# Nanobody substitutions against an XRE-family regulator

The target was a DNA-binding transcriptional regulator of the XRE family from Actinomycetes, possibly a single domain of the protein. The site was a patch of helices and adjoining loops with both charged and hydrophobic side chains.

Target sequence: MRTISMQWNLRQVMADRGLFQTSQLLPLLEERGIHLTREHVYRLVTKPPQRLNTDVFVALCDALGCTPNDLVVPVVEQRPAAKTGTTDSGPKIGSLRPVRAKVRRPDGA

Starting nanobody (VHH, 113 residues): QVQLVESGGGLVQPGRSLRLSCAASGYPGRINYMAWYRQAPGKQRELVASILAEKYTNYADSVKGRFTISRDNGKNTVYLQMNSLKPEDTAVYYCNVGTSRYWGQGTQVTVSS

Structure prediction before any mutation:
Amino acid sequence: MRTISMQWNLRQVMADRGLFQTSQLLPLLEERGIHLTREHVYRLVTKPPQRLNTDVFVALCDALGCTPNDLVVPVVEQRPAAKTGTTDSGPKIGSLRPVRAKVRRPDGA
Amino acid sequence: QVQLVESGGGLVQPGRSLRLSCAASGYPGRINYMAWYRQAPGKQRELVASILAEKYTNYADSVKGRFTISRDNGKNTVYLQMNSLKPEDTAVYYCNVGTSRYWGQGTQVTVSS
């Protein structure tokens, strides 16, 4: 059985570029139209996100001069089969949710 | 498409200086990240210095205080000033911009008495 997880390299990519404080990322993101709180940026740098806005993702790549592969590395592990609870039942519903676009016009900038 | 041209390498005695330059052409707009790497024979390529957003610099420990990375504002040209060169600095030096696919052909630096 294969287990897939993610290595989130944002802190390392920042460090490779001489950015050692998470607050240094804020102005780079603001230049690219991404307005996150300092606390949100701190969490983004220090913890792997379970959900990530694609606009934020590409802004990170541009701001740091890196590729998606530099930030996200899949980790594949082969684990012995372990029995923990029930694994059967009905079909799993696809987890992909369509992201609805905003239905209103964007504010004038 | 993107071309990177390194220059400024050569043979020098220990303690002397060299200045490397790398001009990037064919890139639409401003490159935000530029870096110098080096590879000595039998070793893996290693980061020497990088510059992001014209102000955030990073250096390998082995070159701190001796090497300085800089770039022209508004140009896609990066420089590496290498002072107090040591034999251990002997390597091919490569320019890198943005991603691993944009590399120059390299310029040889040899530090030898």
């Amino acid at each position: 059985m294969r287990t897939i997880s993610m290595q989130w390299n944002l802190r390392q990519v920042m460090a490779d570029r001489g950015l050692f404080q998470t607050s240094q990322l804020l102005p780079l993101l603001e230049e690219r139209g991404i307005h996150l709180t300092r606390e949100h940026v701190y969490r983004l740098v220090t913890k792997p996100p379970q959900r990530l806005n694609t606009d934020v993702f590409v802004a990170l790549c541009d701001a740091l001069g890196c590729t998606p592969n530099d930030l996200v590395v899949p980790v594949v592990e082969q684990r012995p089969a372990a029995k923990t609870g029930t694994t059967d039942s009905g079909p799993k519903i696809g987890s992909l949710r369509p992201v609805r676009a905003k239905v209103r016009r964007p504010d004038g900038a | 498409q993107v071309q990177l041209v390194e220059s400024g390498g050569g043979l020098v005695q220990p303690g002397r200086s060299l200045r490397l330059s790398c001009a990037a052409s064919g890139y639409p707009g401003r490159i935000n990240y530029m870096a110098w790497y080096r590879q000595a024979p039998g070793k893996q390529r290693e980061l020497v210095a990088s510059i992001l957003a014209e102000k955030y610099t990073n250096y390998a420990d082995s070159v701190k205080g001796r090497f300085t990375i800089s770039r022209d504002n508004g140009k896609n040209t990066v420089y590496l000033q290498m002072n107090s060169l040591k034999p251990e600095d002997t390597a091919v030096y490569y320019c890198n911009v943005g991603t691993s696919r944009y590399w120059g052909q390299g310029t040889q630096v040899t530090v030898s008495s």

All structures and outcomes here were computed, so statements about binding reflect predicted interface quality, untested by experiment. Residues are numbered sequentially along each chain, not by an antibody scheme.

Each design was built on the current lead and compared with it, and only a superior design replaced it. The first lead was the starting nanobody, which had no reliable predicted pose.

## Design 1: S50R

S50R, in CDR2, was inferior to the start by the score. Neither the small serine nor the long, cationic arginine gave a dependable complex, so contacts could not explain the difference.

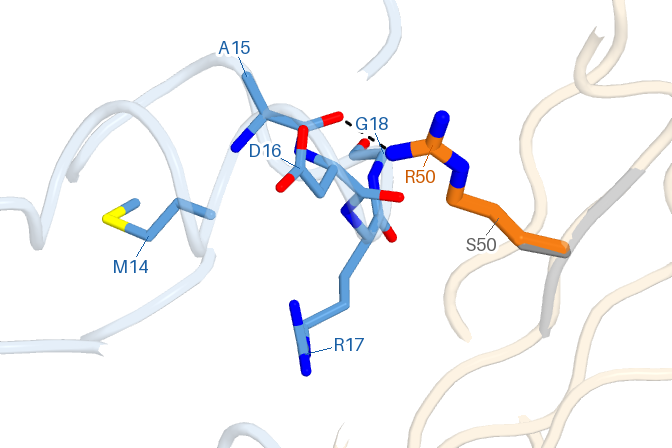
S50R near target Asp16 and Arg17, with the old side chain gray, the new one orange and target residues blue. Throughout, dashed lines are the polar contacts of just the one model drawn; the description keeps to bonds found in a majority of the models.

## Design 2: N32S

The CDR1 substitution N32S was superior by the score and became the current lead. A defined pose emerged, with binder Ser32 resting against target Ala63 and hydrogen bonding to its backbone. The shorter side chain may have let the loop approach this helix end while keeping a polar group to bond with it.

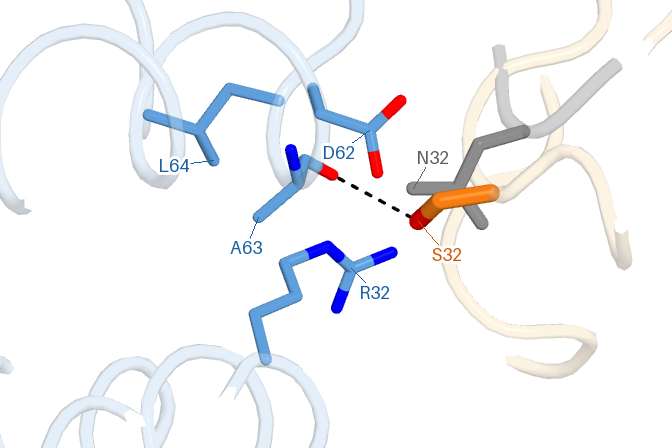
N32S with target Asp62, Ala63 and Leu64.

## Design 3: N58L, G98L

With N58L in CDR2 and G98L in CDR3, the score was essentially unchanged, and Design 2 stayed the lead. Binder Leu58 lay against target Asp16 and Gly18 but could not make the asparagine's hydrogen bond to the Asp16 backbone. Leu98 covered target Gly65, which the glycine had only grazed.

Binder Thr99 gained hydrogen bonds to target Arg17 and Asp70, while binder Ser100 lost one to the Gly65 backbone. Gains and losses may have cancelled.

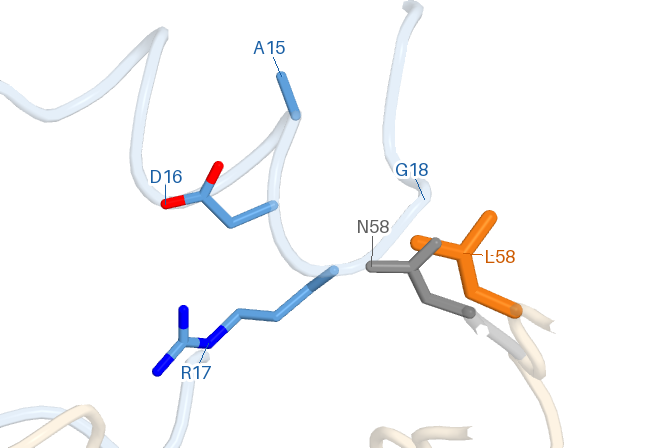
N58L with target Asp16, Arg17 and Gly18.

## Design 4: Y33H, G98N

Pairing Y33H in CDR1 with G98N produced a new lead, superior by the score. Binder His33 kept the tyrosine's contacts with target Arg17 and Gly65 but gave up Leu64, and binder Asn98 settled against Gly65.

Around them, binder Arg30 formed a salt bridge with target Asp62, despite nearing the like-charged target Arg32. Binder Ser32 moved its hydrogen bond from the Ala63 backbone to that of Asp62, and binder Tyr27 lost its bond to Asp62. This rearrangement plausibly helped, though neither substitution could be credited alone.

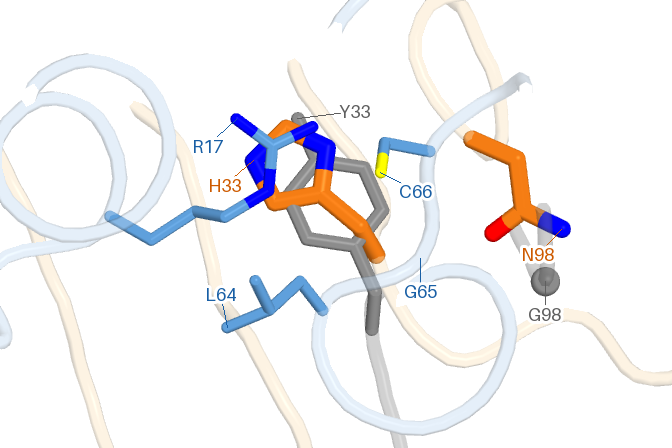
Y33H and G98N with target Arg17, Leu64 and Gly65.

## Design 5: T99H

T99H, in CDR3, left the score about level and was not kept. Binder Thr99 had hydrogen bonded to target Arg17 and Asp70, whereas the histidine leaned on Asp16 and Arg17.

The pose shifted, bringing binder Tyr56 onto target Gln24 and Leu28, with a hydrogen bond to the Gln24 backbone. Binder His33 left Gly65, and binder Asn58 lost its bond to Asp16. The trade appeared roughly even.

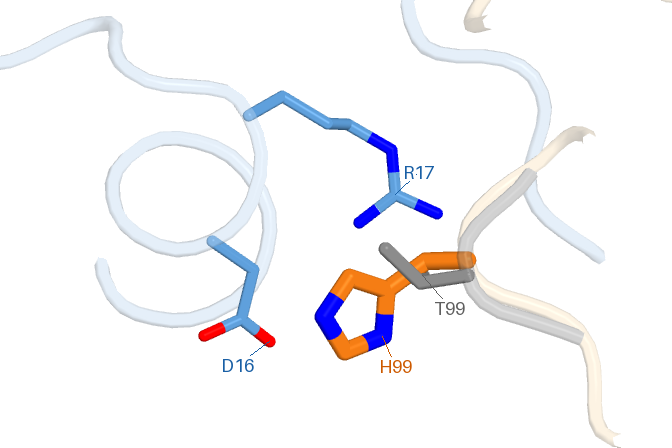
T99H with target Asp16 and Arg17.

## Design 6: R30Y, S50F, N98E

The combination of R30Y, S50F and N98E was far inferior to Design 4 by the score. No reliable pose remained. Tyrosine could not reproduce binder Arg30's salt bridge to target Asp62, and phenylalanine added bulk where Ser50 had skimmed target Asp16. Glutamate put a negative charge where Asn98 had met target Gly65, possibly too near backbone carbonyls. Any of these could have been responsible.

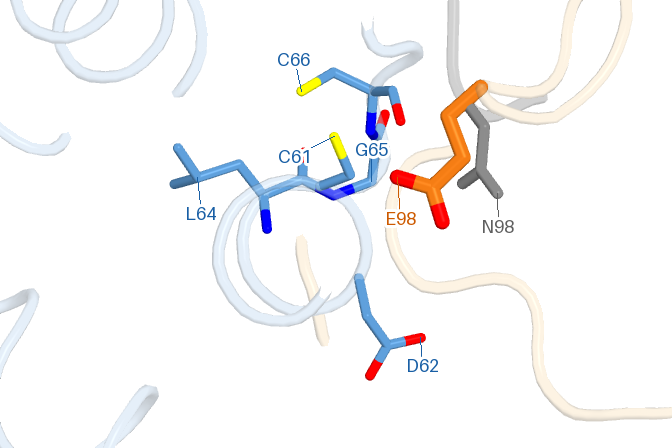
N98E with target Asp62, Gly65 and Cys66.

## Design 7: H33Y, E54D, N98G

By the score, H33Y, E54D and N98G together were far inferior to the current lead. Binder Tyr33 regained target Leu64, Gly98 only brushed Gly65 and Cys66, and neither acid at position 54 held a steady contact.

The pose moved, binder Ser32 returned to the Ala63 backbone, and both the Arg30 salt bridge and the Thr99 bond to target Arg17 disappeared. Since this design undid Design 4's substitutions, it suggested that the His33 and Asn98 pair supported the arrangement around target Asp62.

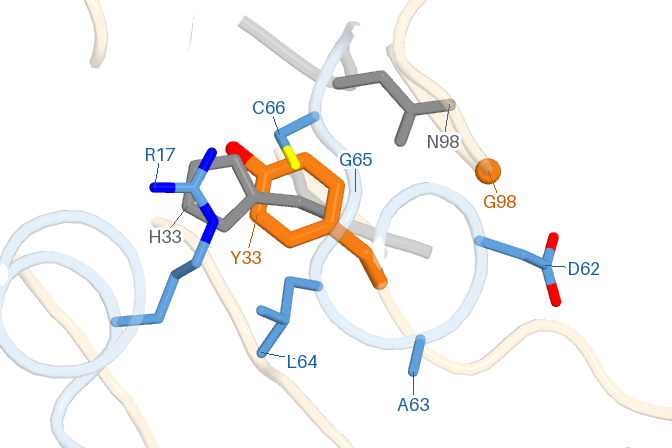
H33Y and N98G with target Arg17, Leu64 and Gly65.

## Design 8: S32Y, S50M

S32Y with S50M was far inferior by the score. The model could no longer place the nanobody with confidence. Binder Ser32 had sat close enough to bond with the target Asp62 backbone, probably leaving little room for a ring. Methionine also enlarged position 50, near target Asp16, so the cause was not isolated.

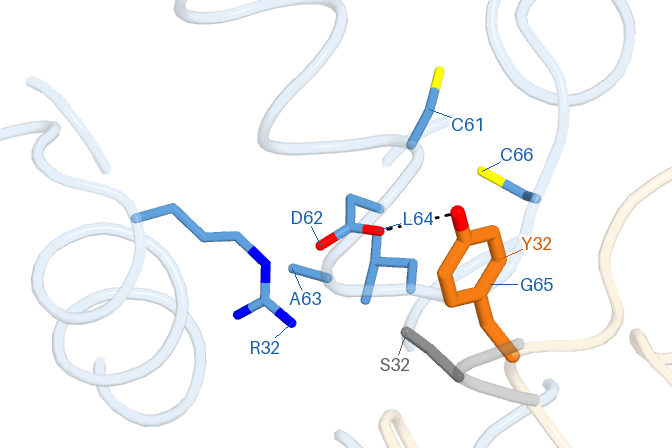
S32Y with target Asp62, Ala63 and Leu64.

## Design 9: H33K, L52W, Y56L

A design carrying H33K and the CDR2 substitutions L52W and Y56L was far inferior by the score. Its pose was undefined. Binder His33 had lain against target Arg17, which might repel a lysine. Leu52 had made hydrophobic contact with target Leu19 and Leu64, where tryptophan may have been too large, and the ring of Tyr56 had also rested on Leu19.

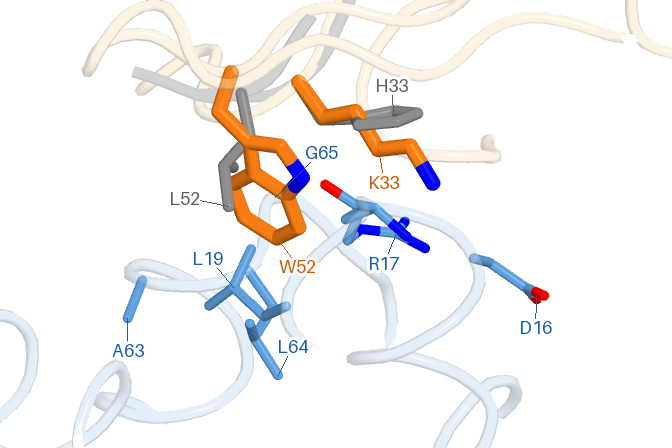
L52W and H33K with target Arg17, Leu19 and Leu64.

## Design 10: S50Q, T99V, R101D

S50Q, joined by T99V and R101D in CDR3, was superior by the score and replaced Design 4 as the lead. Binder Gln50 reached target Arg17, whereas serine had scarcely met Asp16. Val99 exchanged the threonine's hydrogen bonds for packing against target Asp16 and Arg17, whose aliphatic portions can accommodate a nonpolar neighbor. Position 101 had no persistent contact before or after.

The pose shifted much as in Design 5. Binder Tyr56 gained packing and a backbone hydrogen bond at target Gln24, while the His33 contact with Gly65 and the Asn58 bond to Asp16 were lost. This time binder Lys55 also formed a salt bridge with target Glu31. That bridge and the Gln50 contact may have made the difference, but the three substitutions were not separated.

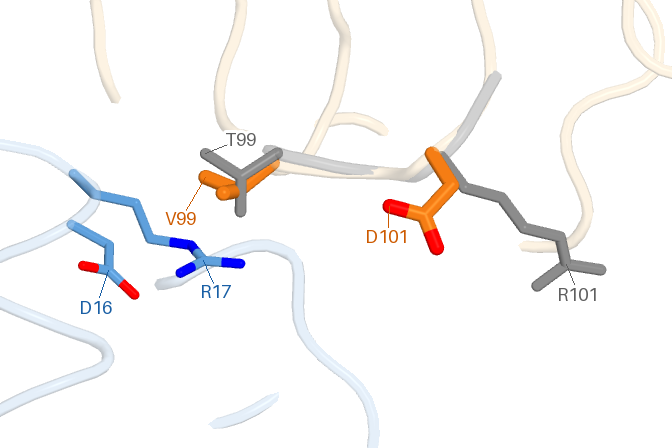
T99V and R101D with target Asp16 and Arg17.

## Design 11: S32G, L52A, Y56W

Introducing S32G, L52A and Y56W gave a design far inferior to the new lead by the score. No convincing complex was predicted. Glycine removed the hydroxyl of binder Ser32, and alanine was probably too short to bridge target Leu19 and Leu64. Tryptophan changed the shape of the ring that had fitted against target Leu19, Gln24 and Leu28.

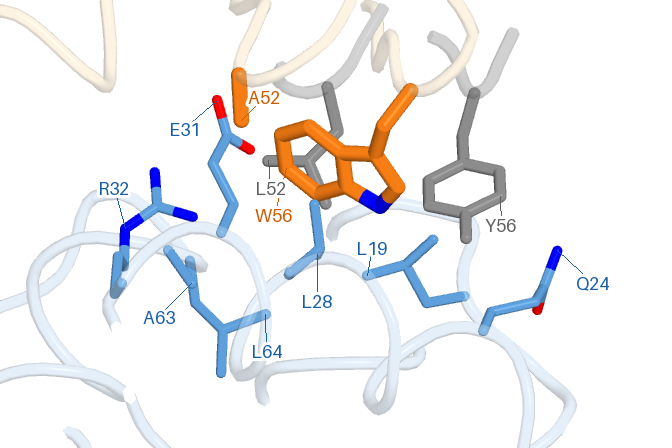
Y56W and L52A with target Leu19, Gln24, Leu28 and Leu64.

## Design 12: Q50S, A53R, V99R

The score rated Q50S, A53R and V99R, made together, far inferior. The binder lost its defined placement. Serine withdrew the reach of Gln50 toward target Arg17, and Arg99 brought a positive charge to a position adjoining that same arginine. Binder Ala53 had lightly touched target Leu28, an unlikely partner for a large charged group.

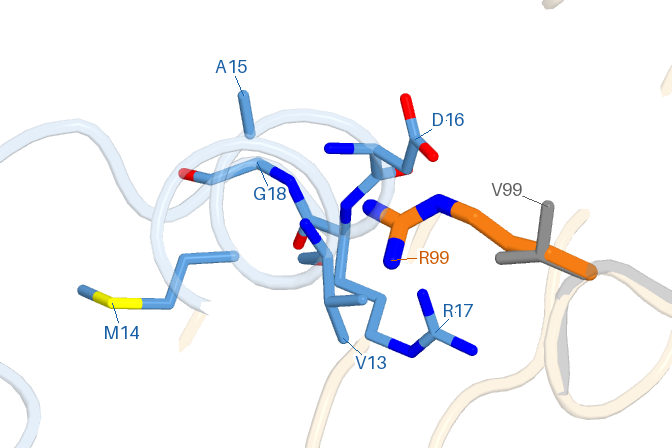
V99R with target Asp16 and Arg17.

## Design 13: S32Y, Y56F

Combining S32Y and Y56F proved far inferior by the score. The pose could not be resolved. Phenylalanine kept the ring of binder Tyr56 but lacked the hydroxyl, the likely donor to the target Gln24 backbone. However, S32Y had already accompanied a lost pose in Design 8, so the hydroxyl's value remained uncertain.

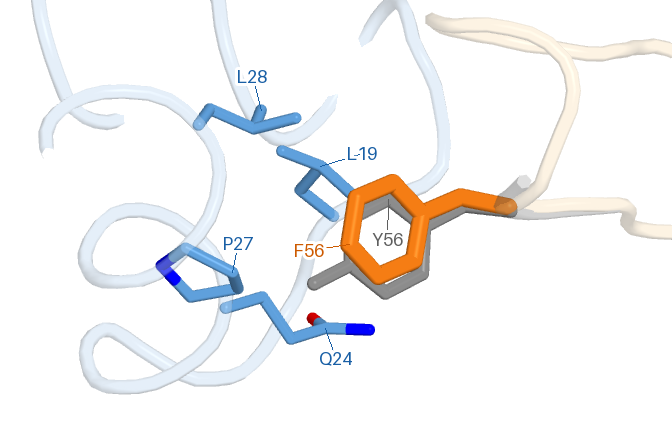
Y56F with target Leu19, Gln24 and Leu28.

## Design 14: S32Y, Y56H

When S32Y was paired with Y56H, the result was far inferior by the score. Again there was no trustworthy pose. Histidine offered a shorter, more polar ring to target Leu19 and Leu28, but crowding by binder Tyr32 near the target Asp62 backbone could have been enough on its own.

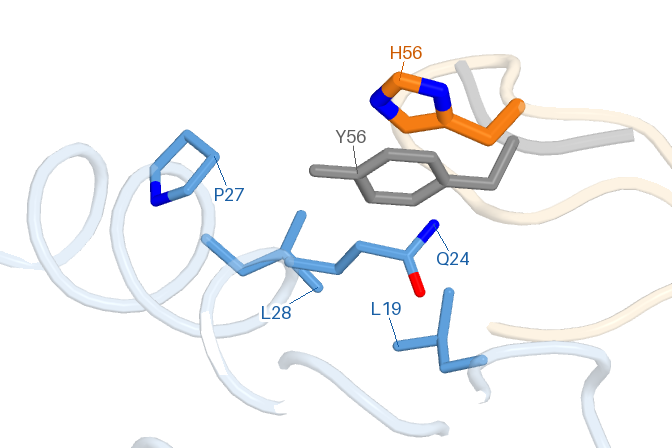
Y56H with target Leu19, Gln24 and Leu28.

## Design 15: R30K, Q50E, A53F

R30K, Q50E and A53F made a design that was far inferior by the score. It had no settled pose, although lysine kept the positive charge facing target Asp62 and glutamate might have paired with target Arg17. The shorter lysine may have missed its partner, target Asp16 may have repelled the glutamate, or phenylalanine may have crowded target Leu28.

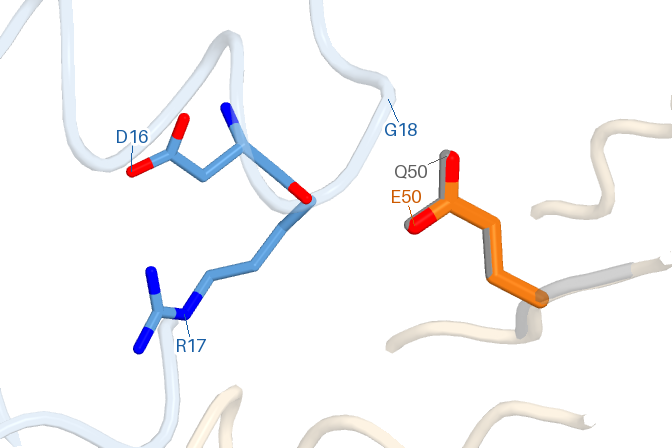
Q50E with target Asp16, Arg17 and Gly18.

## Design 16: H33F, N98F, V99R

With H33F, N98F and V99R, the design was far inferior by the score. A pose survived but shifted. Binder Phe33 still touched target Arg17. Phe98 kept its main-chain hydrogen bond to Arg17 and its packing on Gly65, but lost the asparagine's bond to the Gly65 backbone.

Binder Arg99 bonded to the target Asp16 backbone while approaching the like charges of target Arg17 and Lys102. Binder Arg30 and Ser32 both let go of Asp62, as in Design 7, again linking that loss to a weaker predicted interface.

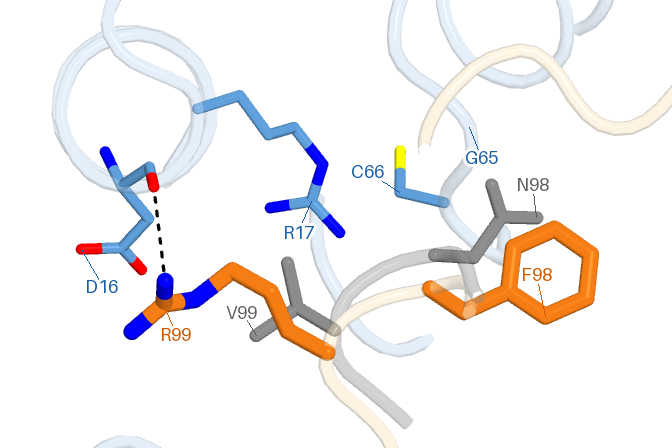
V99R and N98F with target Asp16, Arg17 and Gly65.

## Design 17: Y56R

Y56R alone was far inferior by the score. This single substitution abolished the reliable pose. Binder Tyr56 had combined packing on target Leu19, Gln24 and Leu28 with a hydrogen bond to the Gln24 backbone. Arginine can also donate hydrogen bonds, but its flexible, charged side chain probably suited the leucines poorly.

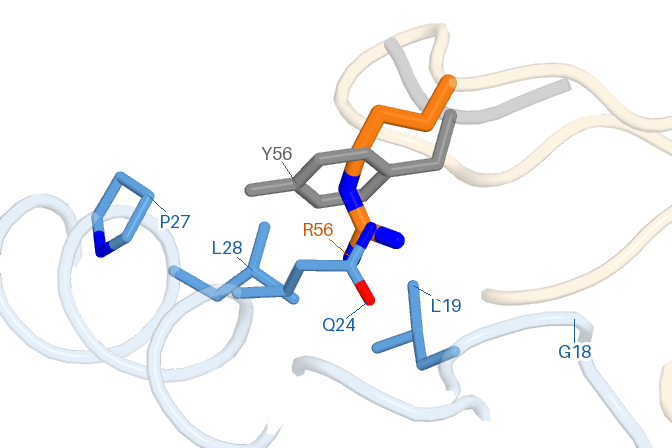
Y56R with target Leu19, Gln24 and Leu28.

## Design 18: L52F, N98L, V99L

The set L52F, N98L and V99L came out far inferior by the score. No dependable binding mode was found. Phenylalanine may have overfilled binder Leu52's place against target Leu19 and Leu64. Leu98 lacked an amide for the Gly65 backbone, and Leu99 added bulk beside target Asp16 and Arg17. Their individual effects were unresolved.

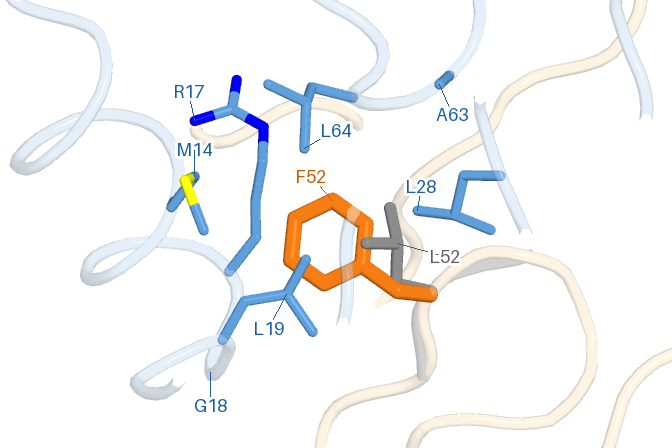
L52F with target Leu19, Leu28 and Leu64.

## What the target wants from a binder

Design 10 was the best overall, carrying N32S, Y33H, S50Q, G98N, T99V and R101D. It was far superior to the start by the score, with a moderately confident predicted interface.

Final sequence: QVQLVESGGGLVQPGRSLRLSCAASGYPGRISHMAWYRQAPGKQRELVAQILAEKYTNYADSVKGRFTISRDNGKNTVYLQMNSLKPEDTAVYYCNVNVSDYWGQGTQVTVSS

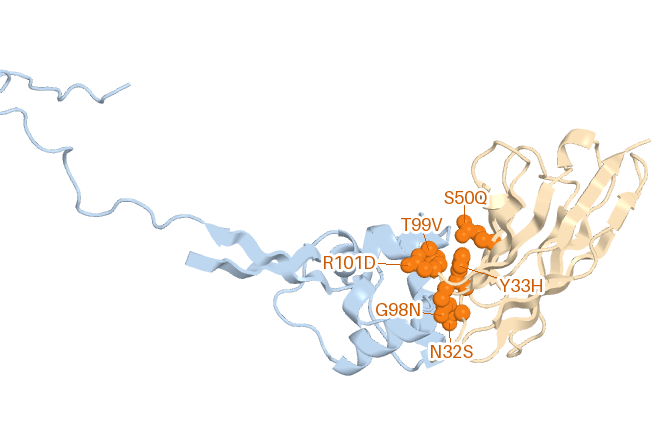
The final complex, with the target pale blue, the binder pale orange and side chains that differ from the start as orange spheres.

In CDR1, the predictions favored binder Arg30 paired with target Asp62, and a small polar Ser32 bonded to that residue's backbone. In CDR2, they favored a mid-sized hydrophobic Leu52 on target Leu19 and Leu64, and an aromatic Tyr56 spanning Leu19, Gln24 and Leu28. Binder Lys55 added a salt bridge to target Glu31, and Asn58 touched Gly18.

Around target Arg17, the preferred binder residues were His33, a neutral Gln50 and a compact Val99. Binder Asn98 linked Arg17 to the target Gly65 backbone through hydrogen bonds.

The predictions argued most directly against arginine at binder position 56 and asparagine at 32. They also disfavored tyrosine at 32, resizing Leu52, bulk at 53 and positive charge facing target Arg17, though these lessons came mostly from combined substitutions and are less certain.